Designing a nanobody against ferrous iron transport protein A

Target, ferrous iron transport protein A from Chloroflexota: MNDVLNQTFPLSQAASGQTVRLARIEAGKKLKHRLTELGLTPGVSLTVIQDNGGPLLVSVRDSRVALGRGMADKMFVVGD

Starting nanobody, numbered sequentially along the chain: EVQLVESGGGLVQAGGSLRLSCVASGITISDHEMAWYRQPPGNERDWVATIEGSSTYYADSVKGRFTVSRDNAKNTLYLQMNSLEPEDTATYYCWDFVDQIWGQGTLVTVSS

The two are predicted to dock like this:
Amino acid sequence: MNDVLNQTFPLSQAASGQTVRLARIEAGKKLKHRLTELGLTPGVSLTVIQDNGGPLLVSVRDSRVALGRGMADKMFVVGD
Amino acid sequence: EVQLVESGGGLVQAGGSLRLSCVASGITISDHEMAWYRQPPGNERDWVATIEGSSTYYADSVKGRFTVSRDNAKNTLYLQMNSLEPEDTATYYCWDFVDQIWGQGTLVTVSS
């Protein structure tokens, strides 16, 4: 696979309106478990609703979740 | 089971200072990304400040005036508010990004 096509980046760098797919979470067991309970697991699609410099508001499976910048920095996504 | 309880609000003159506290139970706050929000009268809740690990983030309107911190031994989140302005009048809420839960709020009124 071409590395450019599979390149991941932190969710915190996604643009408002962008749809991405969660590739991995680089966090400890507790945070991973909590993100899983919110529906945020590898393979899921996310859409960034709002990014006004503060918390990131995302849409996942018809629900909206507010993510702190620190959480978003640990969630790695791919475009498309 | 998770509870966040804010305190420390009150009436303060413009230019003054106030420190808010948020005591957490049911979680260890050092493990969670935490924030302060505020709701001015008749308006929606606005983000104020976030703390996660050693990182802190601030809304432009409070940068240089407000400081978020925590005391892990007391499981307590703080917001130090300096150079207060009447526009800072609001109910201030503690927020836990991990559990997606609010505290009950503490009212801050800044008079001119």

All structures and outcomes here are computed, with no binding measurements behind them.

1. What comes of mutating the nanobody's aspartate 31 to lysine and histidine 32 to phenylalanine? In the starting design, which is the first parent, these CDR1 residues hold the target's Lys30 by a salt bridge and a hydrogen bond, respectively. Result: The pair is computed to be unfavorable, and the candidate cannot be placed reliably. Lysine probably repels Lys30, while phenylalanine cannot accept its hydrogen bond.

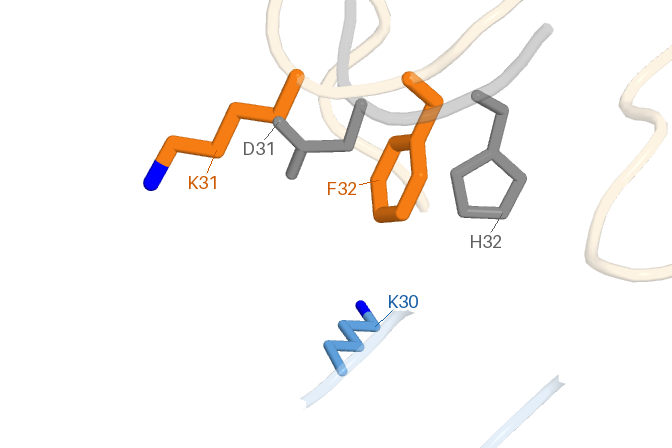
Aspartate 31 to lysine and histidine 32 to phenylalanine beside target Lys30, with old side chains gray, new ones orange and target residues blue. In every panel, a dashed line is a polar contact in that particular model; some don't hold up in repeat predictions, and the text doesn't count them.

2. How does CDR3 respond to phenylalanine 97 to tyrosine, valine 98 to aspartate and glutamine 100 to tyrosine? Phe97 lies against the target's Pro55, Ala66, Leu67, Gly68 and Met71, Val98 against Arg34, and Gln100 hydrogen-bonds to the Ala66 backbone. Result: This combination is computed to be strongly unfavorable, with no dependable binding mode. A hydroxyl and a charge may be costly to bury on this largely nonpolar patch.

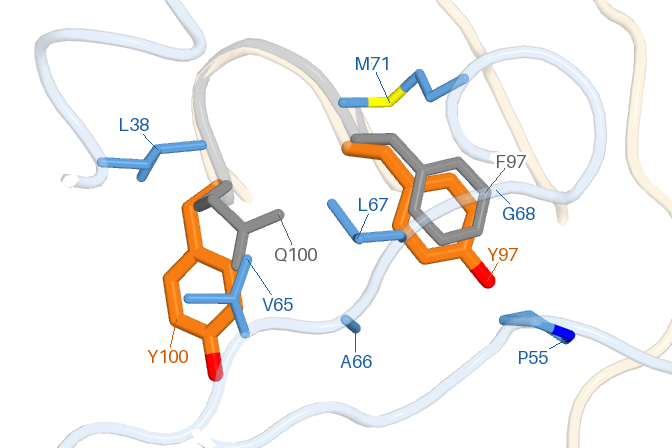
Phenylalanine 97 to tyrosine and glutamine 100 to tyrosine, overlaid on the parent's pose near target Pro55, Ala66 and Met71.

3. What about valine 98 to isoleucine with aspartate 99 to isoleucine? Both original residues meet the target's helical Arg34, the valine by packing and the aspartate by a salt bridge. Result: The candidate is computed to be unfavorable, and its position is uncertain. Removing an acid beside a positively charged helix may contribute, though neither mutation is isolated.

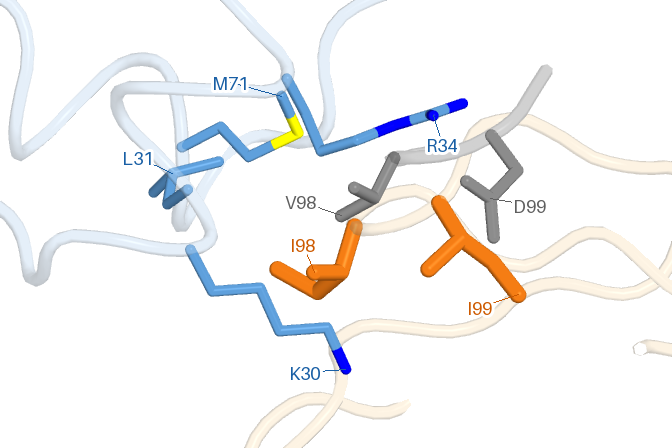
Valine 98 to isoleucine and aspartate 99 to isoleucine near target Lys30, Leu31, Arg34 and Met71.

4. What follows from phenylalanine 97 to glycine, valine 98 to isoleucine and glutamine 100 to arginine? The old residues contact, in turn, the target's patch from Pro55 to Met71, Arg34 and the Ala66 backbone. Result: Together they are computed to be strongly unfavorable, and no convincing complex emerges. The likeliest cause is glycine, which leaves the ring's space empty and loosens the loop.

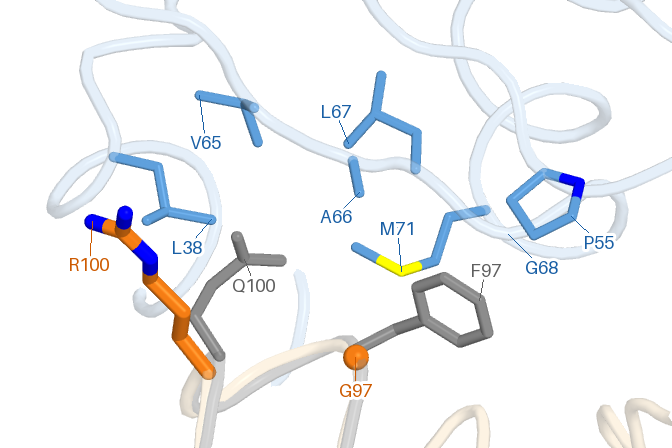
Phenylalanine 97 to glycine and glutamine 100 to arginine, overlaid on the parent's pose near target Leu38, Pro55 and Ala66.

5. What does valine 98 to tryptophan do alone? The small, branched valine rests against the target's Arg34. Result: The mutation is computed to be strongly unfavorable, leaving no trustworthy pose. With this parent's neighboring residues, the large indole may be hard to accommodate.

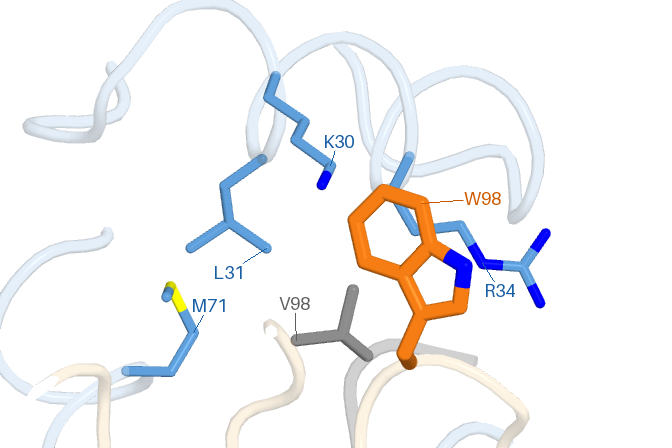
Valine 98 to tryptophan near target Lys30, Leu31, Arg34 and Met71.

6. How do threonine 28 to aspartate, aspartate 31 to asparagine and glutamate 52 to proline fare? Thr28 has no lasting target contact, Asp31 pairs with the target's Lys30, and Glu52 in CDR2 touches Gly70 and pairs with Lys74. Result: The set is computed to be about neutral, and the parent stays. Asp28 only grazes Lys30, Asn31 makes no consistent contact, and Pro52 just brushes Gly70. Both salt bridges vanish at little net cost, perhaps because water competes for such charges.

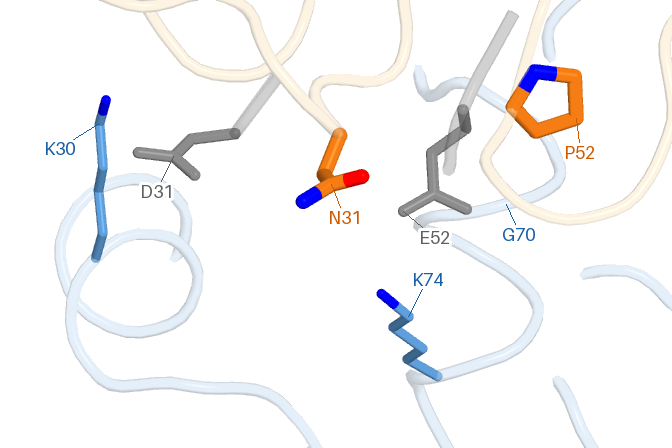
Glutamate 52 to proline and aspartate 31 to asparagine near target Lys30, Gly70 and Lys74.

7. What is the effect of tyrosine 57 to tryptophan with aspartate 99 to glutamate? Tyr57 in CDR2 leans on the target's Arg69, and Asp99 forms a salt bridge with Arg34. Result: The pair is computed to be strongly favorable and becomes the parent. Trp57 covers both Arg69 and Gly70, while Glu99 only skims Arg34 in this model. A broader ring plausibly suits a helix where glycine leaves the backbone exposed, but the credit cannot be divided between the mutations.

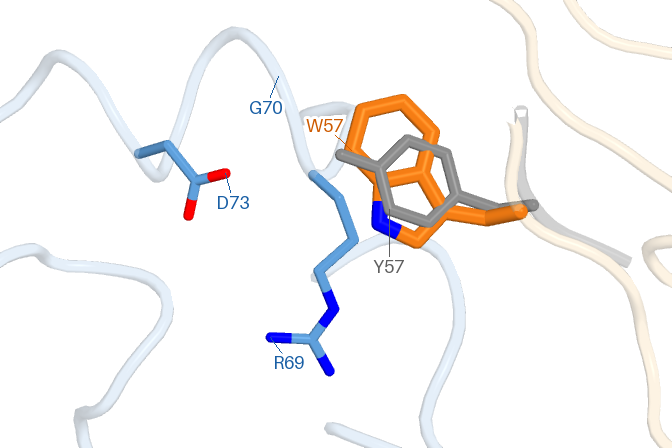
Tyrosine 57 to tryptophan near target Arg69, Gly70 and Asp73.

8. How does valine 98 to tryptophan behave in this parent? Val98 sits against the target's Arg34 and hydrogen-bonds to it through the nanobody's backbone. Result: It is computed to be strongly unfavorable. Trp98 keeps both interactions and reaches the target's Leu31, the pose shifts, and the nanobody's Glu33 gains contact with Met71. These added contacts do not explain the decline, though the shift hints at an awkward fit.

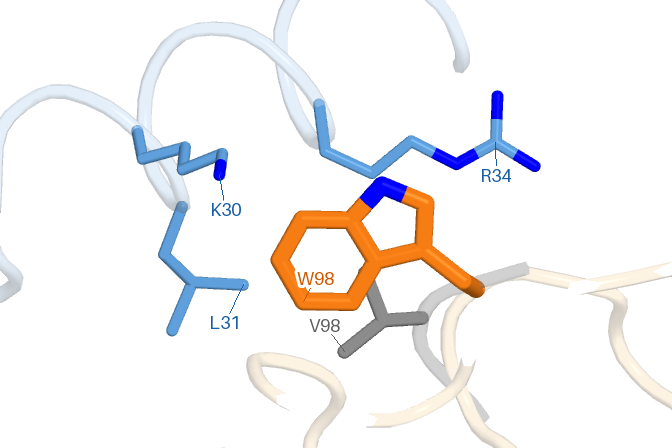
Valine 98 to tryptophan near target Lys30, Leu31 and Arg34.

9. What happens with glutamine 100 to arginine alone? Gln100 touches the target's Leu38 and hydrogen-bonds to the backbone of Ala66, in a strand. Result: Arginine is computed to be favorable and is carried forward. It keeps both contacts. Elsewhere, the nanobody's His32 gains a hydrogen bond to target Lys30, and Phe97 loses contact with Ala66. A long side chain tipped with hydrogen-bond donors may suit this spot, although the contacts give no clear explanation.

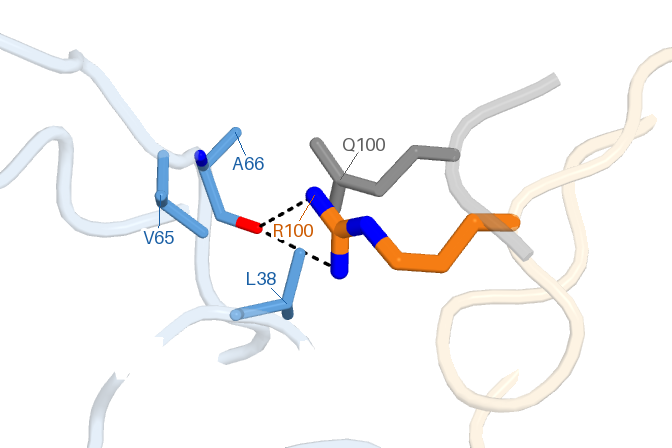
Glutamine 100 to arginine near target Leu38, Val65 and Ala66.

10. What comes of glutamate 99 to valine with arginine 100 to valine? In the current parent, Glu99 forms salt bridges with the target's Lys30 and Arg34, while Arg100 meets Leu38 and the Ala66 backbone. Result: This candidate is computed to be strongly unfavorable and has no well-defined pose. Valine offers no charge at 99, and at 100 it probably lacks the reach and the donor group to engage the strand.

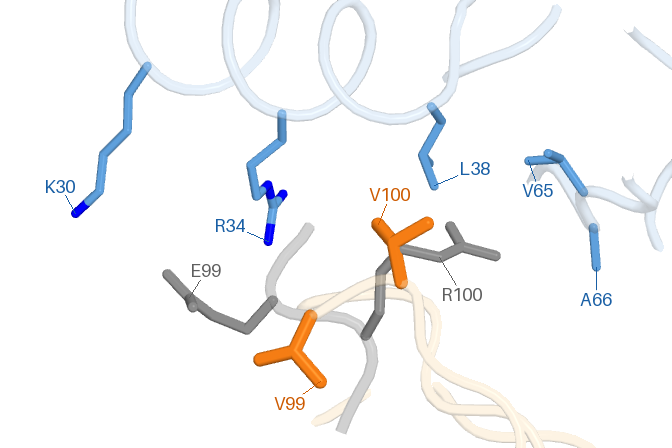
Arginine 100 to valine and glutamate 99 to valine near target Lys30, Arg34, Leu38 and Ala66.

11. How do glutamate 33 to aspartate, valine 98 to aspartate and glutamate 99 to aspartate fare? Glu33 in CDR1 lies against the target's Gly68 and Gly70 and hydrogen-bonds to the backbone of Arg69, Gly70 and Met71. Val98 touches Arg34 and Met71, and Glu99 pairs with Lys30 and Arg34. Result: The trio is computed to be strongly unfavorable, with no reliable placement. Asp33 may fall short of the backbone, and Asp98 would put a charge against nonpolar Met71.

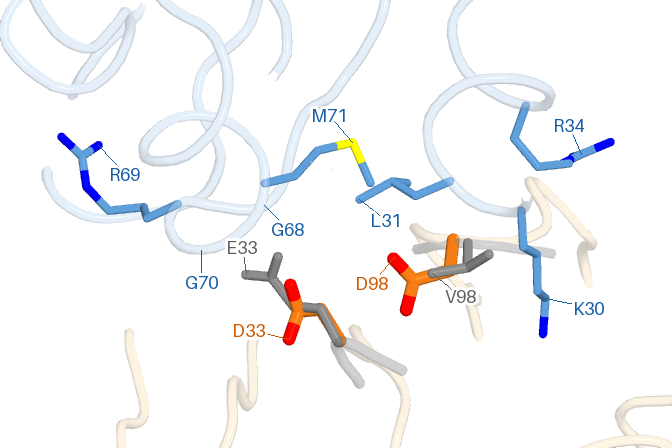
Glutamate 33 to aspartate and valine 98 to aspartate near target Arg34 and Gly68 through Met71.

12. What about glutamate 33 to tyrosine by itself? Glu33 hydrogen-bonds to the target's backbone from Arg69 to Met71, where a helix begins. Result: The swap is computed to be strongly unfavorable, and the complex becomes uncertain. A helix's first turn exposes backbone NH groups and a partial positive charge. Glutamate probably caps that turn in a way a bulky, neutral ring cannot.

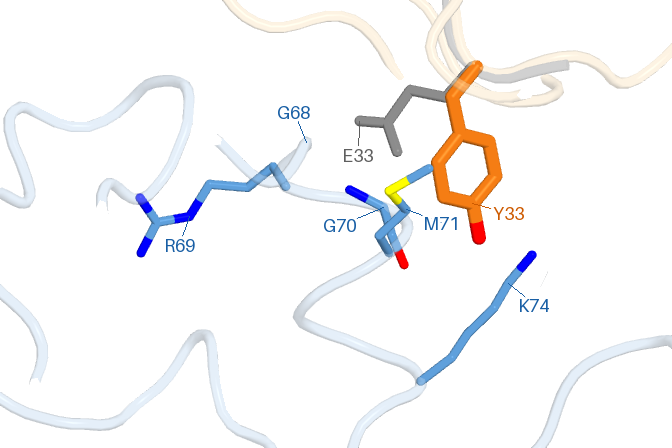
Glutamate 33 to tyrosine, overlaid on the parent's pose near target Gly68 through Met71 and Lys74.

13. What does glutamate 99 to tryptophan do? Glu99 pairs with the target's Lys30 and Arg34. Result: Tryptophan is computed to be unfavorable. It makes only glancing contact with Arg34, while the nanobody's Asp31 picks up a salt bridge with Lys30. The ring seems to add too little packing to repay the lost charge pairs in this setting.

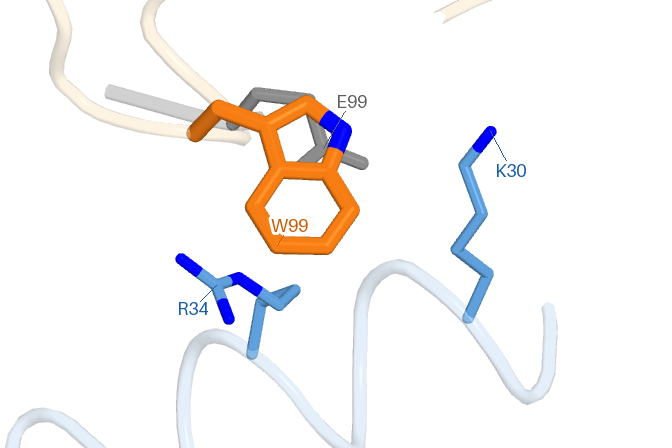
Glutamate 99 to tryptophan near target Lys30 and Arg34.

14. What follows from aspartate 31 to glutamate, valine 98 to tryptophan and glutamate 99 to isoleucine? Asp31 has no persistent contact in this parent, Val98 touches the target's Arg34 and Met71, and Glu99 pairs with Lys30 and Arg34. Result: The combination is computed to be favorable and becomes the parent. Glu31 forms a salt bridge with Lys30, and Trp98 nestles against Lys30, Leu31 and Met71. Ile99 makes no regular contact, and the nanobody's His32 loses its bond to Lys30. Since Trp98 alone is unfavorable in earlier parents, its fit probably depends on its neighbors, perhaps with Glu31 taking over at Lys30 as position 99 releases the helix.

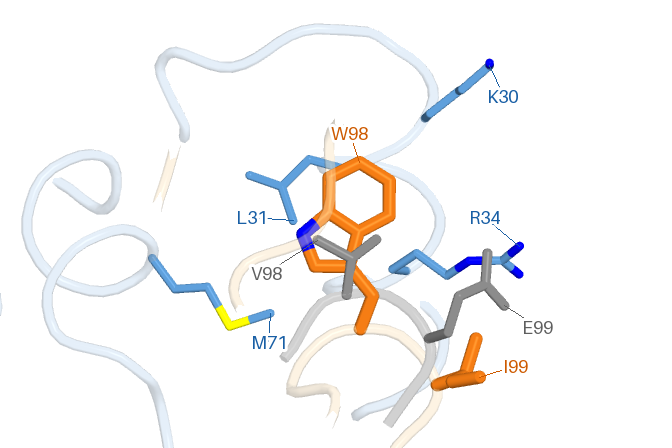
Valine 98 to tryptophan and glutamate 99 to isoleucine near target Lys30, Leu31, Arg34 and Met71.

15. How do glutamate 31 to arginine, phenylalanine 97 to leucine and arginine 100 to glycine fare? Glu31 pairs with the target's Lys30, Phe97 covers the patch from Pro55 to Met71, and Arg100 meets Leu38 and Ala66. Result: They are computed to be strongly unfavorable, yielding no credible pose. Repulsion from Lys30, the missing ring and the deleted side chain at 100 could each contribute.

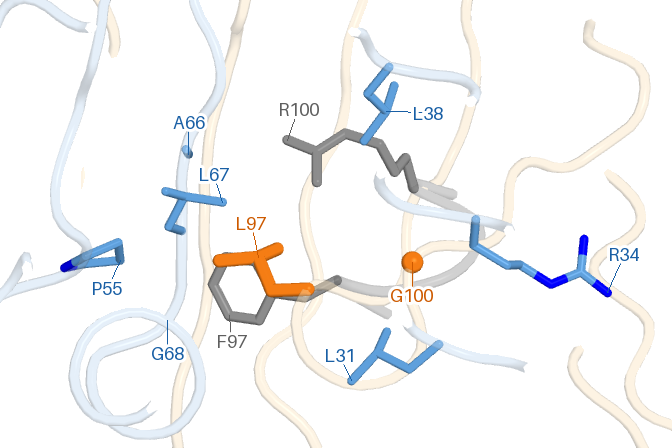
Phenylalanine 97 to leucine and arginine 100 to glycine near target Leu38, Pro55 and Ala66 through Gly68.

16. What about phenylalanine 97 to isoleucine, tryptophan 98 to leucine and arginine 100 to tryptophan? Phe97 and Trp98 both touch the target's Met71, with Trp98 also reaching Lys30 and Leu31, while Arg100 engages Leu38 and Ala66. Result: This set is computed to be strongly unfavorable, and its docking is unresolved. The new residues are all hydrophobic, so shape and hydrogen bonding likely matter beyond nonpolar character.

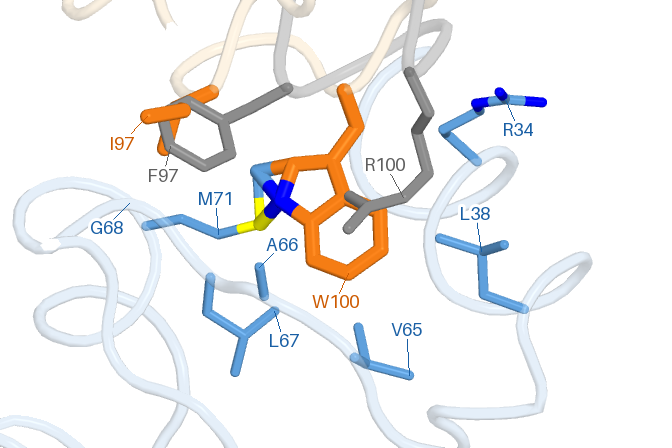
Phenylalanine 97 to isoleucine and arginine 100 to tryptophan near target Leu38, Ala66 and Met71.

17. What is the effect of phenylalanine 97 to tryptophan alone? Phe97 contacts the target's Pro55, Ala66, Leu67, Gly68 and Met71. Result: The mutation is computed to be strongly unfavorable, with no dependable pose. Every candidate that alters this position, toward larger or smaller side chains, does poorly, suggesting a site closely matched to a phenyl ring.

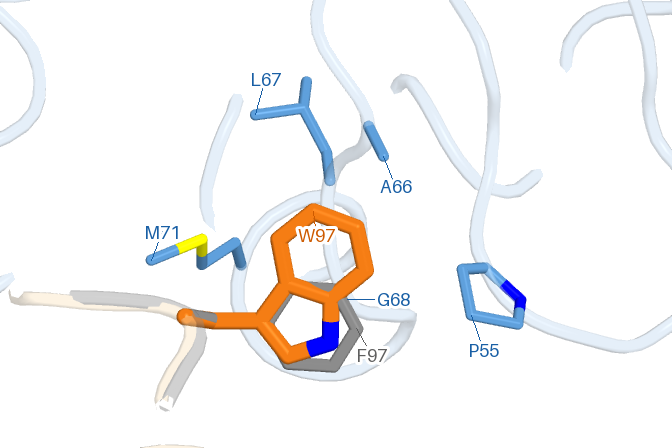
Phenylalanine 97 to tryptophan, overlaid on the parent's pose near target Pro55, Ala66 through Gly68 and Met71.

The best design overall is candidate 14, computed to be far more favorable than the start and modelled with a confident interface. It carries aspartate 31 to glutamate, tyrosine 57 to tryptophan, valine 98 to tryptophan, aspartate 99 to isoleucine and glutamine 100 to arginine.

Final nanobody: EVQLVESGGGLVQAGGSLRLSCVASGITISEHEMAWYRQPPGNERDWVATIEGSSTWYADSVKGRFTVSRDNAKNTLYLQMNSLEPEDTATYYCWDFWIRIWGQGTLVTVSS

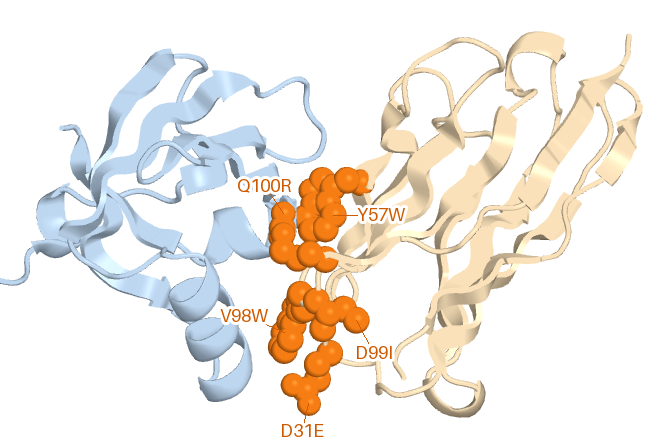
The final complex, with the target pale blue, the nanobody pale orange and side chains that differ from the start as orange spheres.

The predictions favor a binder that keeps Glu33 against the target's backbone at Arg69 to Met71, and Phe97 on the patch around Pro55 and Leu67. Beside these, they favor Arg100 reaching Leu38 and the Ala66 backbone, and a broad ring such as Trp57 over Arg69 and Gly70, though Trp57 is never tested alone. Trp98 suits the target's Lys30, Leu31 and Met71 only in the design that also has Glu31, Ile99 and Arg100. Framework Trp47, never mutated, covers the target's loop from Gly53 to Pro55.

Acidic residues complement the target's lysines, Glu31 at Lys30 and Glu52 at Lys74, but individual salt bridges appear negotiable. The predictions argue against replacing Glu33 or Phe97, or enlarging position 98 on its own. On the weaker evidence of combined mutations, they also discourage a positive charge at 31, an acid at 98, and a small or aromatic residue at 100.